# Designing a minibinder against a Burkholderiales NAD(P)-binding domain

The target is an NAD(P)-binding domain-containing protein from Burkholderiales. Its binding site combines helices, exposed strands and loops, with many hydrophobic side chains and some charged ones. The binder is a 76-residue miniprotein of helices and a strand pair.

Target sequence: MECSPMKLALLGTGLMGAPMTRRLCAAGLDVTVWNRTRAKAEALAPAGARVADTPEAAVRTAELVITMLEHGDIVEELLFAHGLADTLPRGALLVDMSSIRPAQARAHAAALAERGVAISWQRVGQAVRKQQLLHDVAVLEHR

Starting binder: DDIEILIEIFILLLLKYKDNPEELALIIKLLAKVFKKLRKEFGDDDDDEVTVTVYVFTENGIIVFEVSIEDLEEEE

In silico complex, binder last:
């Protein structure tokens, strides 16, 4: 009997997304891809990727969504105009690896909070190690 | 090819630990290091400050992780 299938969606099949998709398919993962230029996503079907017509279709059952898009305007369009915040399954991860500026990422989170989504921030890096340690101690009290 | 294997491993780890904030933060940091090396290989000469942002969609809301790629070079 199969393990639970891990369904991935990869949005953006350009220079970095295409080789990543091929590797994930070769590893036997269930990968659905979408790209604004559909031909780039269709080029990955021989590697085993499923090609979605829309970003919503790609993510509807995904446990992990990876975005590798050319700039943050496309990420903003996906989150709010396409409603990915409402479409993504509960428990899913959206990993945005697009070239996005920190201020733009914070604006996206603020917009999600205005829609009634509870937002908690964790900044990972050198600054996070000191300030986040105090917050992590509070979280660890539940252990 | 080593980079692709690392990405595969980190994606599997992300799925496994998505409900564990401390482990998730470490995995995201390591993934961002791999992503930075991948950008260098493809000749991306964009010097703008960039980040890797991860949104975790939980039943209680969204946890947002932000990783500055520049900070990662110092830690190797």
């Amino acid at each position: 009997m199969e393990c639970s299938p891990m369904k991935l969606a990869l949005l953006g099949t350009g220079l970095m997304g295409a080789p990543m998709t091929r590797r994930l398919c070769a590893a036997g993962l269930d990968v659905t891809v979408w790209n604004r230029t559909r031909a780039k996503a269709e080029a990955l079907a021989p590697a085993g990727a499923r090609v979605a017509d829309t970003p919503e279709a790609a993510v509807r059952t995904a446990e992990l969504v990876i975005t590798m898009l050319e700039h943050g305007d496309i990420v903003e369009e996906l989150l709010f105009a396409h409603g990915l915040a409402d479409t993504l399954p509960r428990g899913a991860l959206l990993v945005d690896m697009s070239s996005i500026r920190p201020a733009q990422a914070r604006a996206h989170a603020a917009a999600l909070a205005e829609r009634g989504v509870a937002i908690s921030w964790q900044r990972v890096g050198q600054a996070v190690r000191k300030q986040q340690l105090l917050h992590d101690v509070a979280v660890l009290e539940h252990r | 090819d080593d980079i692709e294997i690392l990405i595969e491993i980190f994606i599997l780890l992300l799925l496994k630990y998505k409900d564990n904030p401390e482990e998730l933060a470490l995995i995201i940091k390591l993934l961002a290091k791999v992503f930075k090396k991948l950008r260098k290989e493809f000749g991306d000469d964009d010097d703008d400050e960039v980040t890797v942002t991860v949104y975790v969609f939980t039943e209680n809301g969204i946890i947002v992780f932000e990783v500055s790629i520049e900070d990662l070079e110092e830690e190797e």

All structures and changes in binding described here come from a computer model that assesses predicted interfaces, and none is measured. Each mutant is made from, and compared with, the best binder so far, called the incumbent.

## Mutant 1

Changing proline 21 and alanine 25 to glycine, arginine 39 to tryptophan and valine 54 to lysine is expected to reduce affinity greatly. The mutant cannot be placed reliably on the target. In the incumbent, Val54 on the first strand rests against target Val95, and Arg39 on the second helix hydrogen-bonds to target Ser99. Burying a lysine, losing that bond or loosening the helix with glycines could each be responsible.

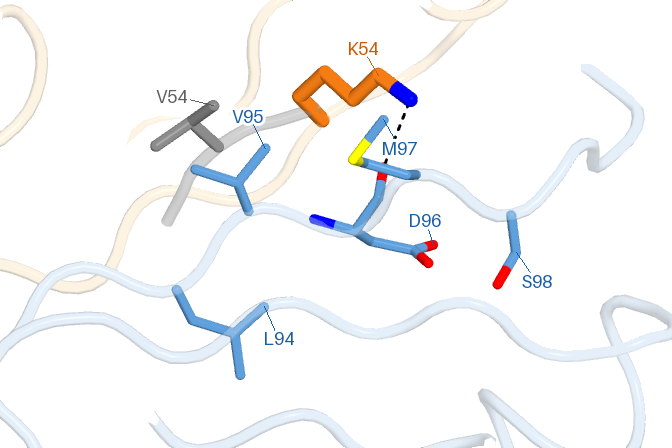
Valine 54 to lysine near target Leu94, Val95 and Asp96, with the old side chain gray, the new one orange and target residues blue. In every panel, a dashed line is a polar contact in that particular model; the text follows the consensus of the predictions, so the two can differ.

## Mutant 2

The calculation strongly disfavors lysine 29 to valine, phenylalanine 57 to asparagine and glycine 61 to tryptophan. No dependable complex emerges. The binder's Phe57 normally lies among target Ala85, Leu88, Ala92 and Leu94, a nonpolar pocket that probably suits asparagine poorly. Tryptophan may also crowd the start of the second strand.

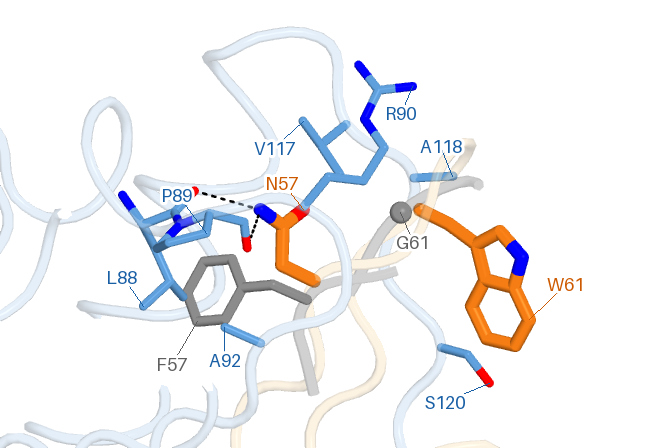
Phenylalanine 57 to asparagine and glycine 61 to tryptophan, with target Leu88, Ala92, Val117 and Ala118.

## Mutant 3

Phenylalanine 35 to lysine with valine 64 to proline is computed to be highly unfavorable, and the binding mode becomes uncertain. Binder Phe35 ordinarily touches target Met16, Met68 and Met97, while binder Val64 forms backbone hydrogen bonds with target Ser120 and Gln122. Proline has no amide hydrogen and could break this strand pairing.

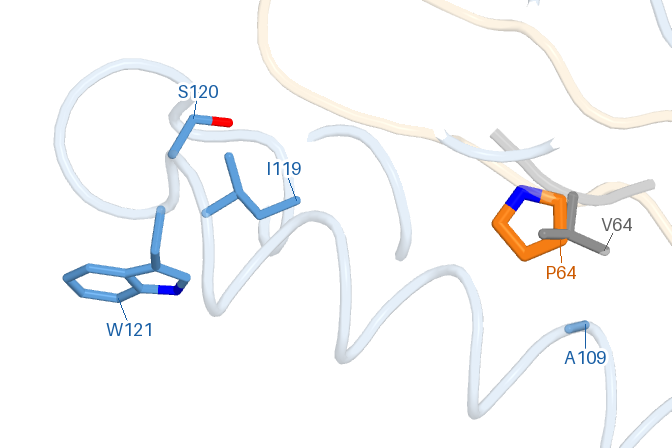
Valine 64 to proline beside target Ile119, Ser120 and Trp121.

## Mutant 4

A large loss of affinity is predicted for proline 21 to alanine, tyrosine 55 to asparagine and phenylalanine 57 to glutamine. The model finds no convincing placement. The incumbent's Tyr55 covers target Leu94 and Leu112, next to the pocket holding Phe57. Replacing both rings with amides probably strips the first strand of much of its hydrophobic grip.

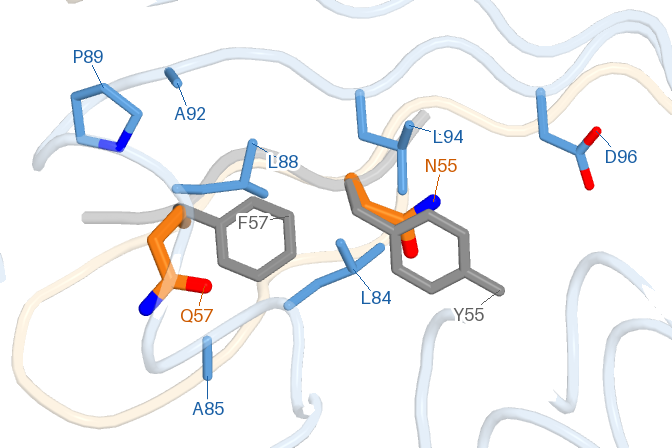
Tyrosine 55 to asparagine and phenylalanine 57 to glutamine near target Ala85, Leu88, Ala92 and Leu94.

## Mutant 5

Isoleucine 5 to glutamate, glutamate 8 to alanine, phenylalanine 35 to lysine and isoleucine 63 to threonine leave predicted affinity essentially unchanged. The salt bridge to target Arg23 passes from binder position 8 to position 5. The new Lys35 lies against target Met97 and hydrogen-bonds to the backbone there and at Ser98. Since this lysine can be tolerated, proline is the likelier cause of the loss in mutant 3. The starting binder remains the incumbent.

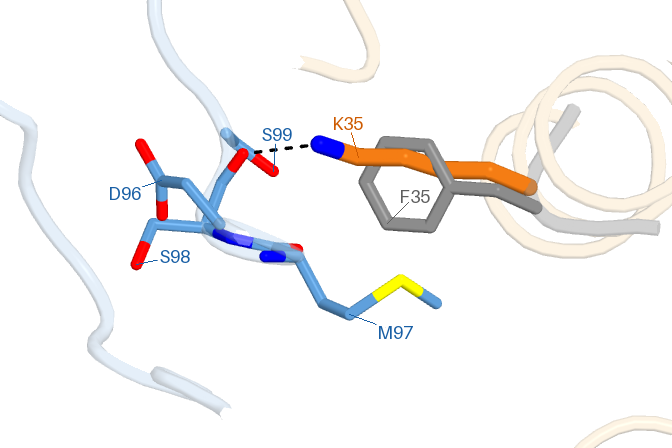
Phenylalanine 35 to lysine near target Met97 and Ser98, with the old binder laid onto the new pose.

## Mutant 6

Arginine 39 to tyrosine, valine 54 to tryptophan and phenylalanine 57 to tyrosine are heavily disfavored by the calculation. With no trustworthy structure, the explanation is tentative. The binder gives up the arginine that bonds to target Ser99, brings a bulky ring against target Val95 and adds a hydroxyl to the nonpolar pocket around target Leu88.

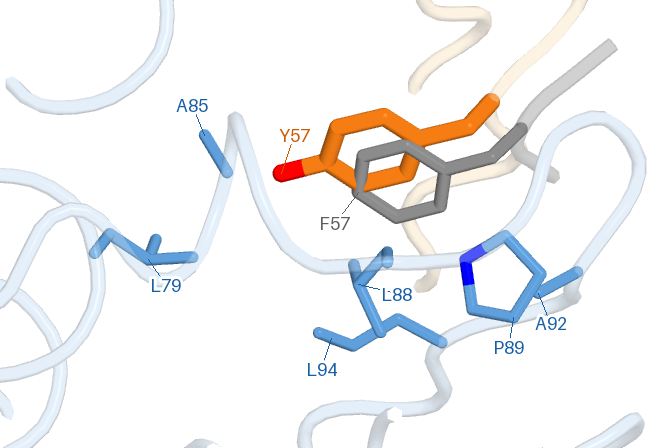
Phenylalanine 57 to tyrosine among target Ala85, Leu88, Ala92 and Leu94.

## Mutant 7

Valine 52 to tyrosine, threonine 58 to histidine and glutamate 66 to valine are expected to reduce affinity. How this mutant sits is unresolved. Valine cannot keep the salt bridge from binder Glu66 to target Arg106, and tyrosine may be too large where binder Val52 just brushes target Asp96 and Met97. These effects cannot be separated here.

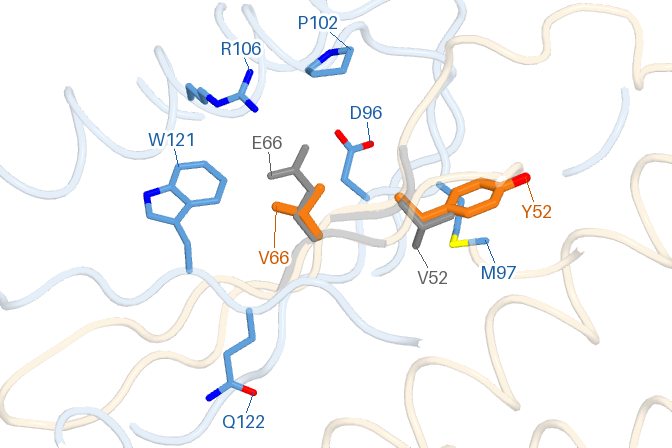
Glutamate 66 to valine and valine 52 to tyrosine, with target Asp96, Met97, Arg106 and Trp121.

## Mutant 8

Together, isoleucine 11 to tyrosine, threonine 51 to valine, glutamate 59 to methionine and glutamate 66 to valine are computed to be unfavorable. Again the placement is unreliable. Ile11, on the binder's first helix, nestles against target Leu24, Leu64 and Ile66, where a rigid, polar-tipped ring may fit badly.

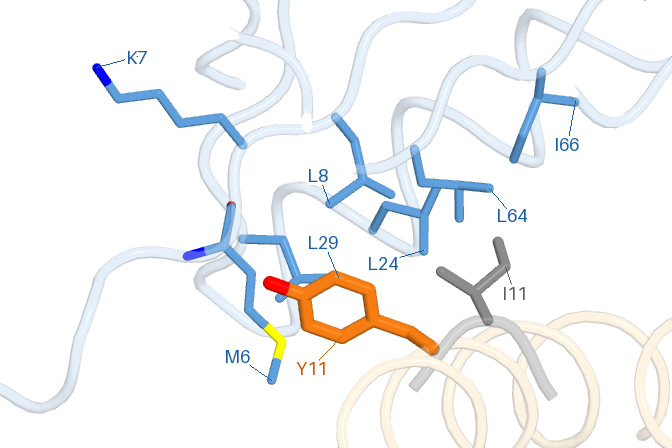
Isoleucine 11 to tyrosine near target Leu24, Leu64 and Ile66, with the mutant laid onto the earlier design's pose.

## Mutant 9

Glutamate 4 to leucine with leucine 38 to phenylalanine is expected to enhance affinity greatly. Whereas the glutamate only grazes the target, Leu4 settles against target Pro19, Met20 and Arg23. Binder Phe38 keeps the contact with target Met16 and extends to Met20 and Met68. Both helices appear to cover this methionine-rich surface more fully, though neither substitution is tested alone. This mutant becomes the incumbent.

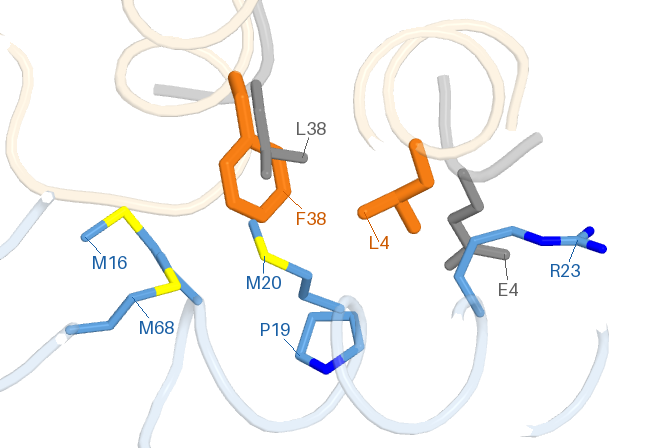
Glutamate 4 to leucine and leucine 38 to phenylalanine, with target Met16, Pro19, Met20, Arg23 and Met68.

## Mutant 10

The pairing of isoleucine 9 to tyrosine and valine 64 to asparagine is strongly disfavored by the calculation. Binder Ile9 leans on target Leu140 and Glu141, but tyrosine makes no lasting contact, and binder Leu13 loses target Leu133 and Leu140. Asn64 retains the valine's backbone bonds and its contact with target Trp121. The visible damage thus lies mainly along the first helix, although asparagine could also weaken the strand.

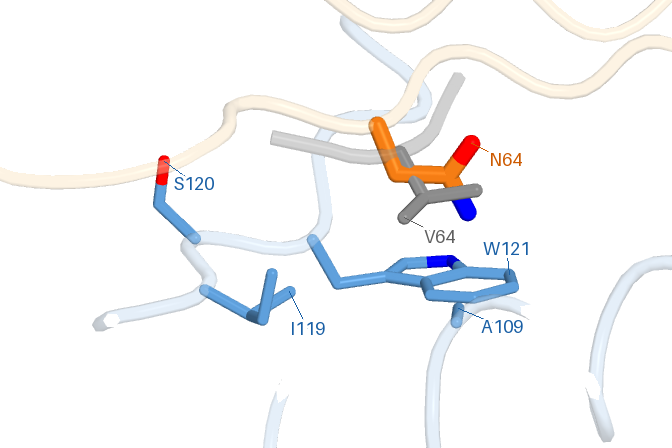
Valine 64 to asparagine beside target Ile119, Ser120 and Trp121.

## Mutant 11

Phenylalanine 10 to tyrosine and asparagine 60 to glutamate are computed to be about neutral. Binder position 10 loses a faint contact with target Val137, and loop position 60 still only skims target Ala118. Both seem peripheral, and neither substitution is kept.

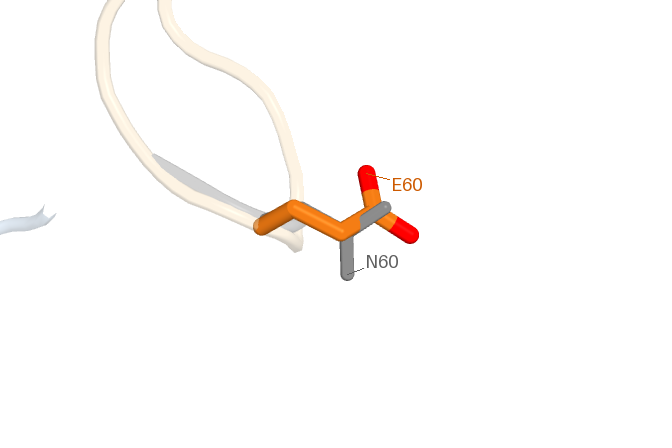
Asparagine 60 to glutamate, with no target residue close enough to be drawn.

## Mutant 12

Affinity is expected to fall with glutamate 22 to lysine, lysine 29 to isoleucine and valine 50 to alanine. Binder position 29 trades a hydrogen bond to the backbone of target Gly125 for packing against Val124. Position 22 stays clear of the target, and Ala50 still touches target Ser99. Binder Leu14, Leu26 and Arg39 also lose packing, suggesting a diffuse loosening.

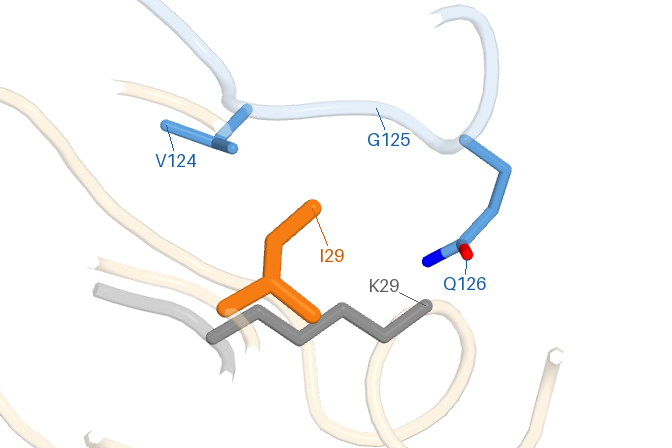
Lysine 29 to isoleucine near target Val124, Gly125 and Gln126.

## Mutant 13

The calculation disfavors glutamate 23 to threonine, valine 56 to tyrosine and aspartate 71 to tryptophan. Binder Tyr56 gains packing on target Gly91 and Leu93, but Trp71 finds no stable partner where the aspartate pairs with target Arg123. The salt bridge between binder Lys16 and target Asp136 also disappears. The added packing apparently fails to offset these losses.

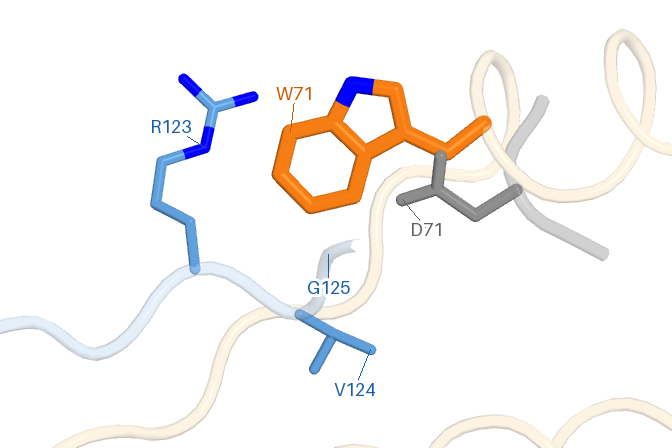
Aspartate 71 to tryptophan near target Arg123, Val124 and Gly125.

## Mutant 14

Isoleucine 5 to arginine, glutamate 49 to leucine, glutamate 59 to proline and glutamate 66 to valine are together computed to be favorable. Binder Arg5 hydrogen-bonds to the backbone of target Leu140, despite lying near the like charges of target Arg23 and Arg143. Leu49 packs along the target loop from Ser99 to Arg101, which the glutamate hardly reaches.

These gains seem to outweigh the salt bridges lost to target Arg90 and Arg106 at binder positions 59 and 66. Valine 66 is therefore tolerable here, which casts suspicion on its companions in mutants 7 and 8. All four substitutions pass into the new incumbent.

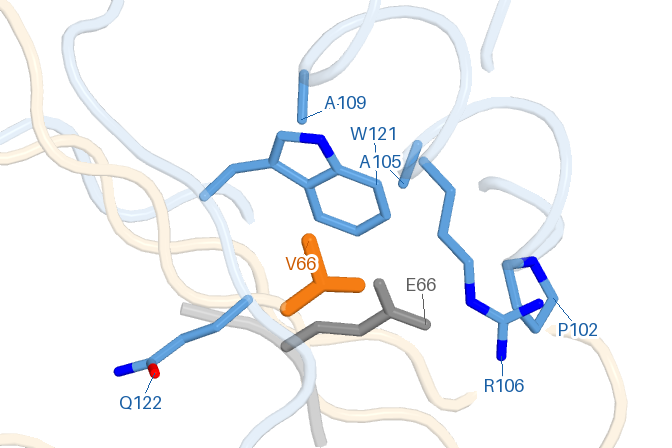
Glutamate 66 to valine near target Ala105, Arg106 and Trp121.

## Mutant 15

Arginine 5 to leucine with glutamate 22 to glutamine is expected to reduce affinity. Leucine removes the potential repulsion at binder position 5, but also the hydrogen bond to target Leu140. Binder Gln22 makes weaker contact with target Val128 than the glutamate does. The backbone bond may be worth more than the repulsion costs, though either substitution could explain the decline.

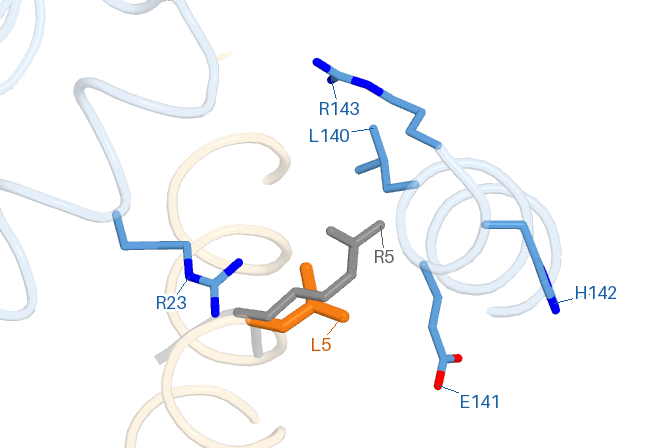
Arginine 5 to leucine near target Arg23, Leu140 and Arg143.

## Mutant 16

Leucine 31 to tyrosine and arginine 39 to glutamate are computed to be very unfavorable. Both binder positions disengage, giving up packing on target Met97 and Met16 and the hydrogen bond to Ser99. Binder Leu49 also loses target Ser99 and Ile100. Every mutant replacing Arg39 has fared much worse, which suggests that it matters, although it never changes alone.

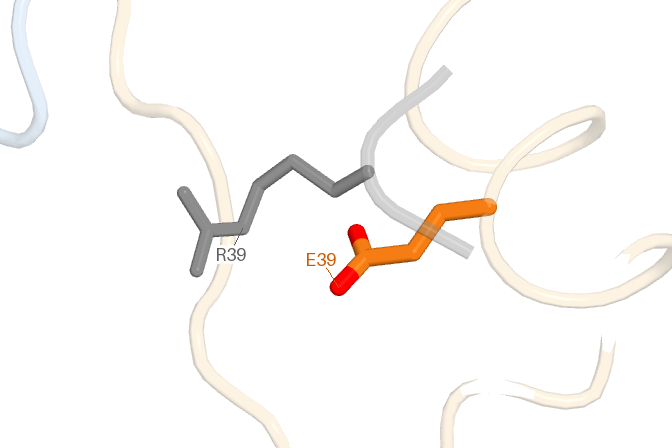
Arginine 39 to glutamate, with the old binder laid onto the new pose and no target residue near enough to draw.

## Mutant 17

The calculation favors isoleucine 7 to methionine, isoleucine 11 to leucine and glutamate 74 to alanine. Binder Met7 keeps target Met20 and adds Met97. Leu11 gives up target Leu64 but gains Met20 and Val95 while holding Ile66 and Met97. Position 74 loses only a marginal contact with target Arg123. Side chains without isoleucine's branch near the backbone probably fit this hydrophobic surface better. The mutant takes over as the incumbent.

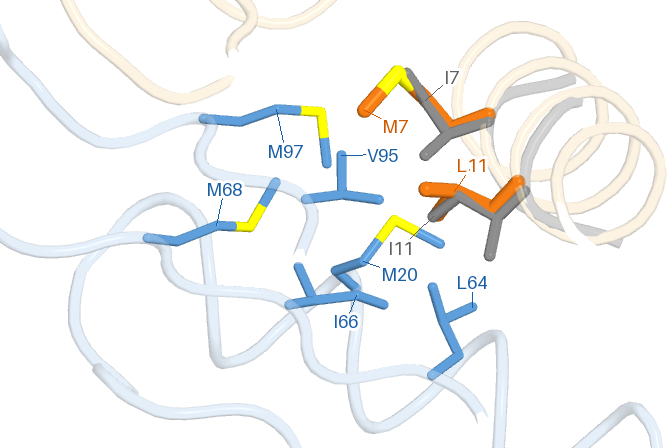
Isoleucine 7 to methionine and isoleucine 11 to leucine, with target Met20, Ile66, Val95 and Met97.

## Mutant 18

Lysine 29 to isoleucine with phenylalanine 57 to isoleucine makes no appreciable difference to predicted affinity. Binder Ile29 packs against target Val124, which the lysine scarcely meets. Ile57 loses target Ala85 but keeps Leu88, Ala92 and the backbone bonds to Gly91 and Ala92. This pocket seems to need nonpolar character more than an aromatic ring. The incumbent stands.

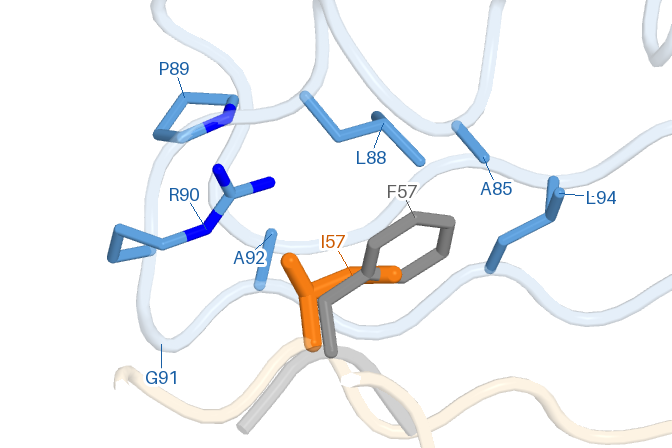
Phenylalanine 57 to isoleucine among target Ala85, Leu88 and Ala92.

## What the predictions favor for this target

The best design is mutant 17, which also carries the substitutions of mutants 9 and 14. Its interface is modelled with confidence, and its predicted affinity is far above that of the starting binder.

Final binder: DDILRLMEIFLLLLLKYKDNPEELALIIKLLAKVFKKFRKEFGDDDDDLVTVTVYVFTPNGIIVFVVSIEDLEAEE

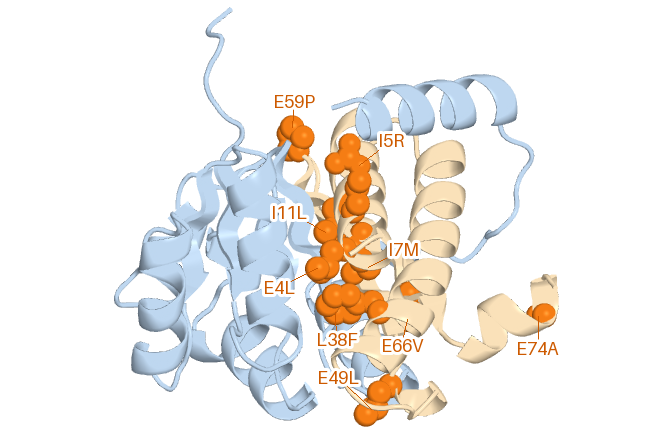
The final complex, with the target pale blue, the binder pale orange and side chains that differ from the start shown as orange spheres.

The predictions favor close hydrophobic coverage of target Met16, Met20, Met68, Val95 and Met97. The binder supplies it with leucines at 4 and 11, methionine at 7 and phenylalanine at 38, supported by Leu31 and Phe35. Binder Ile9 and Leu13 cover target Leu140, and Leu49 lies along the loop around target Ile100.

The binder's first strand pairs with target Gly91, Ala92, Leu94 and Asp96, and appears to need hydrophobic side chains at 54, 55 and 57, with phenylalanine or isoleucine serving at 57. Hydrogen bonds from binder Arg39 to target Ser99 and from Arg5 to the target backbone, at Glu141 in the final model, look worth preserving. The salt bridges at binder positions 59 and 66 seem expendable.

Because the substitutions come in groups, the cautions are also inferences. The calculations argue against proline within a paired strand, polar groups at binder position 57, tyrosine at 9, 11 or 31, charge or bulk at 54, and replacing Arg39.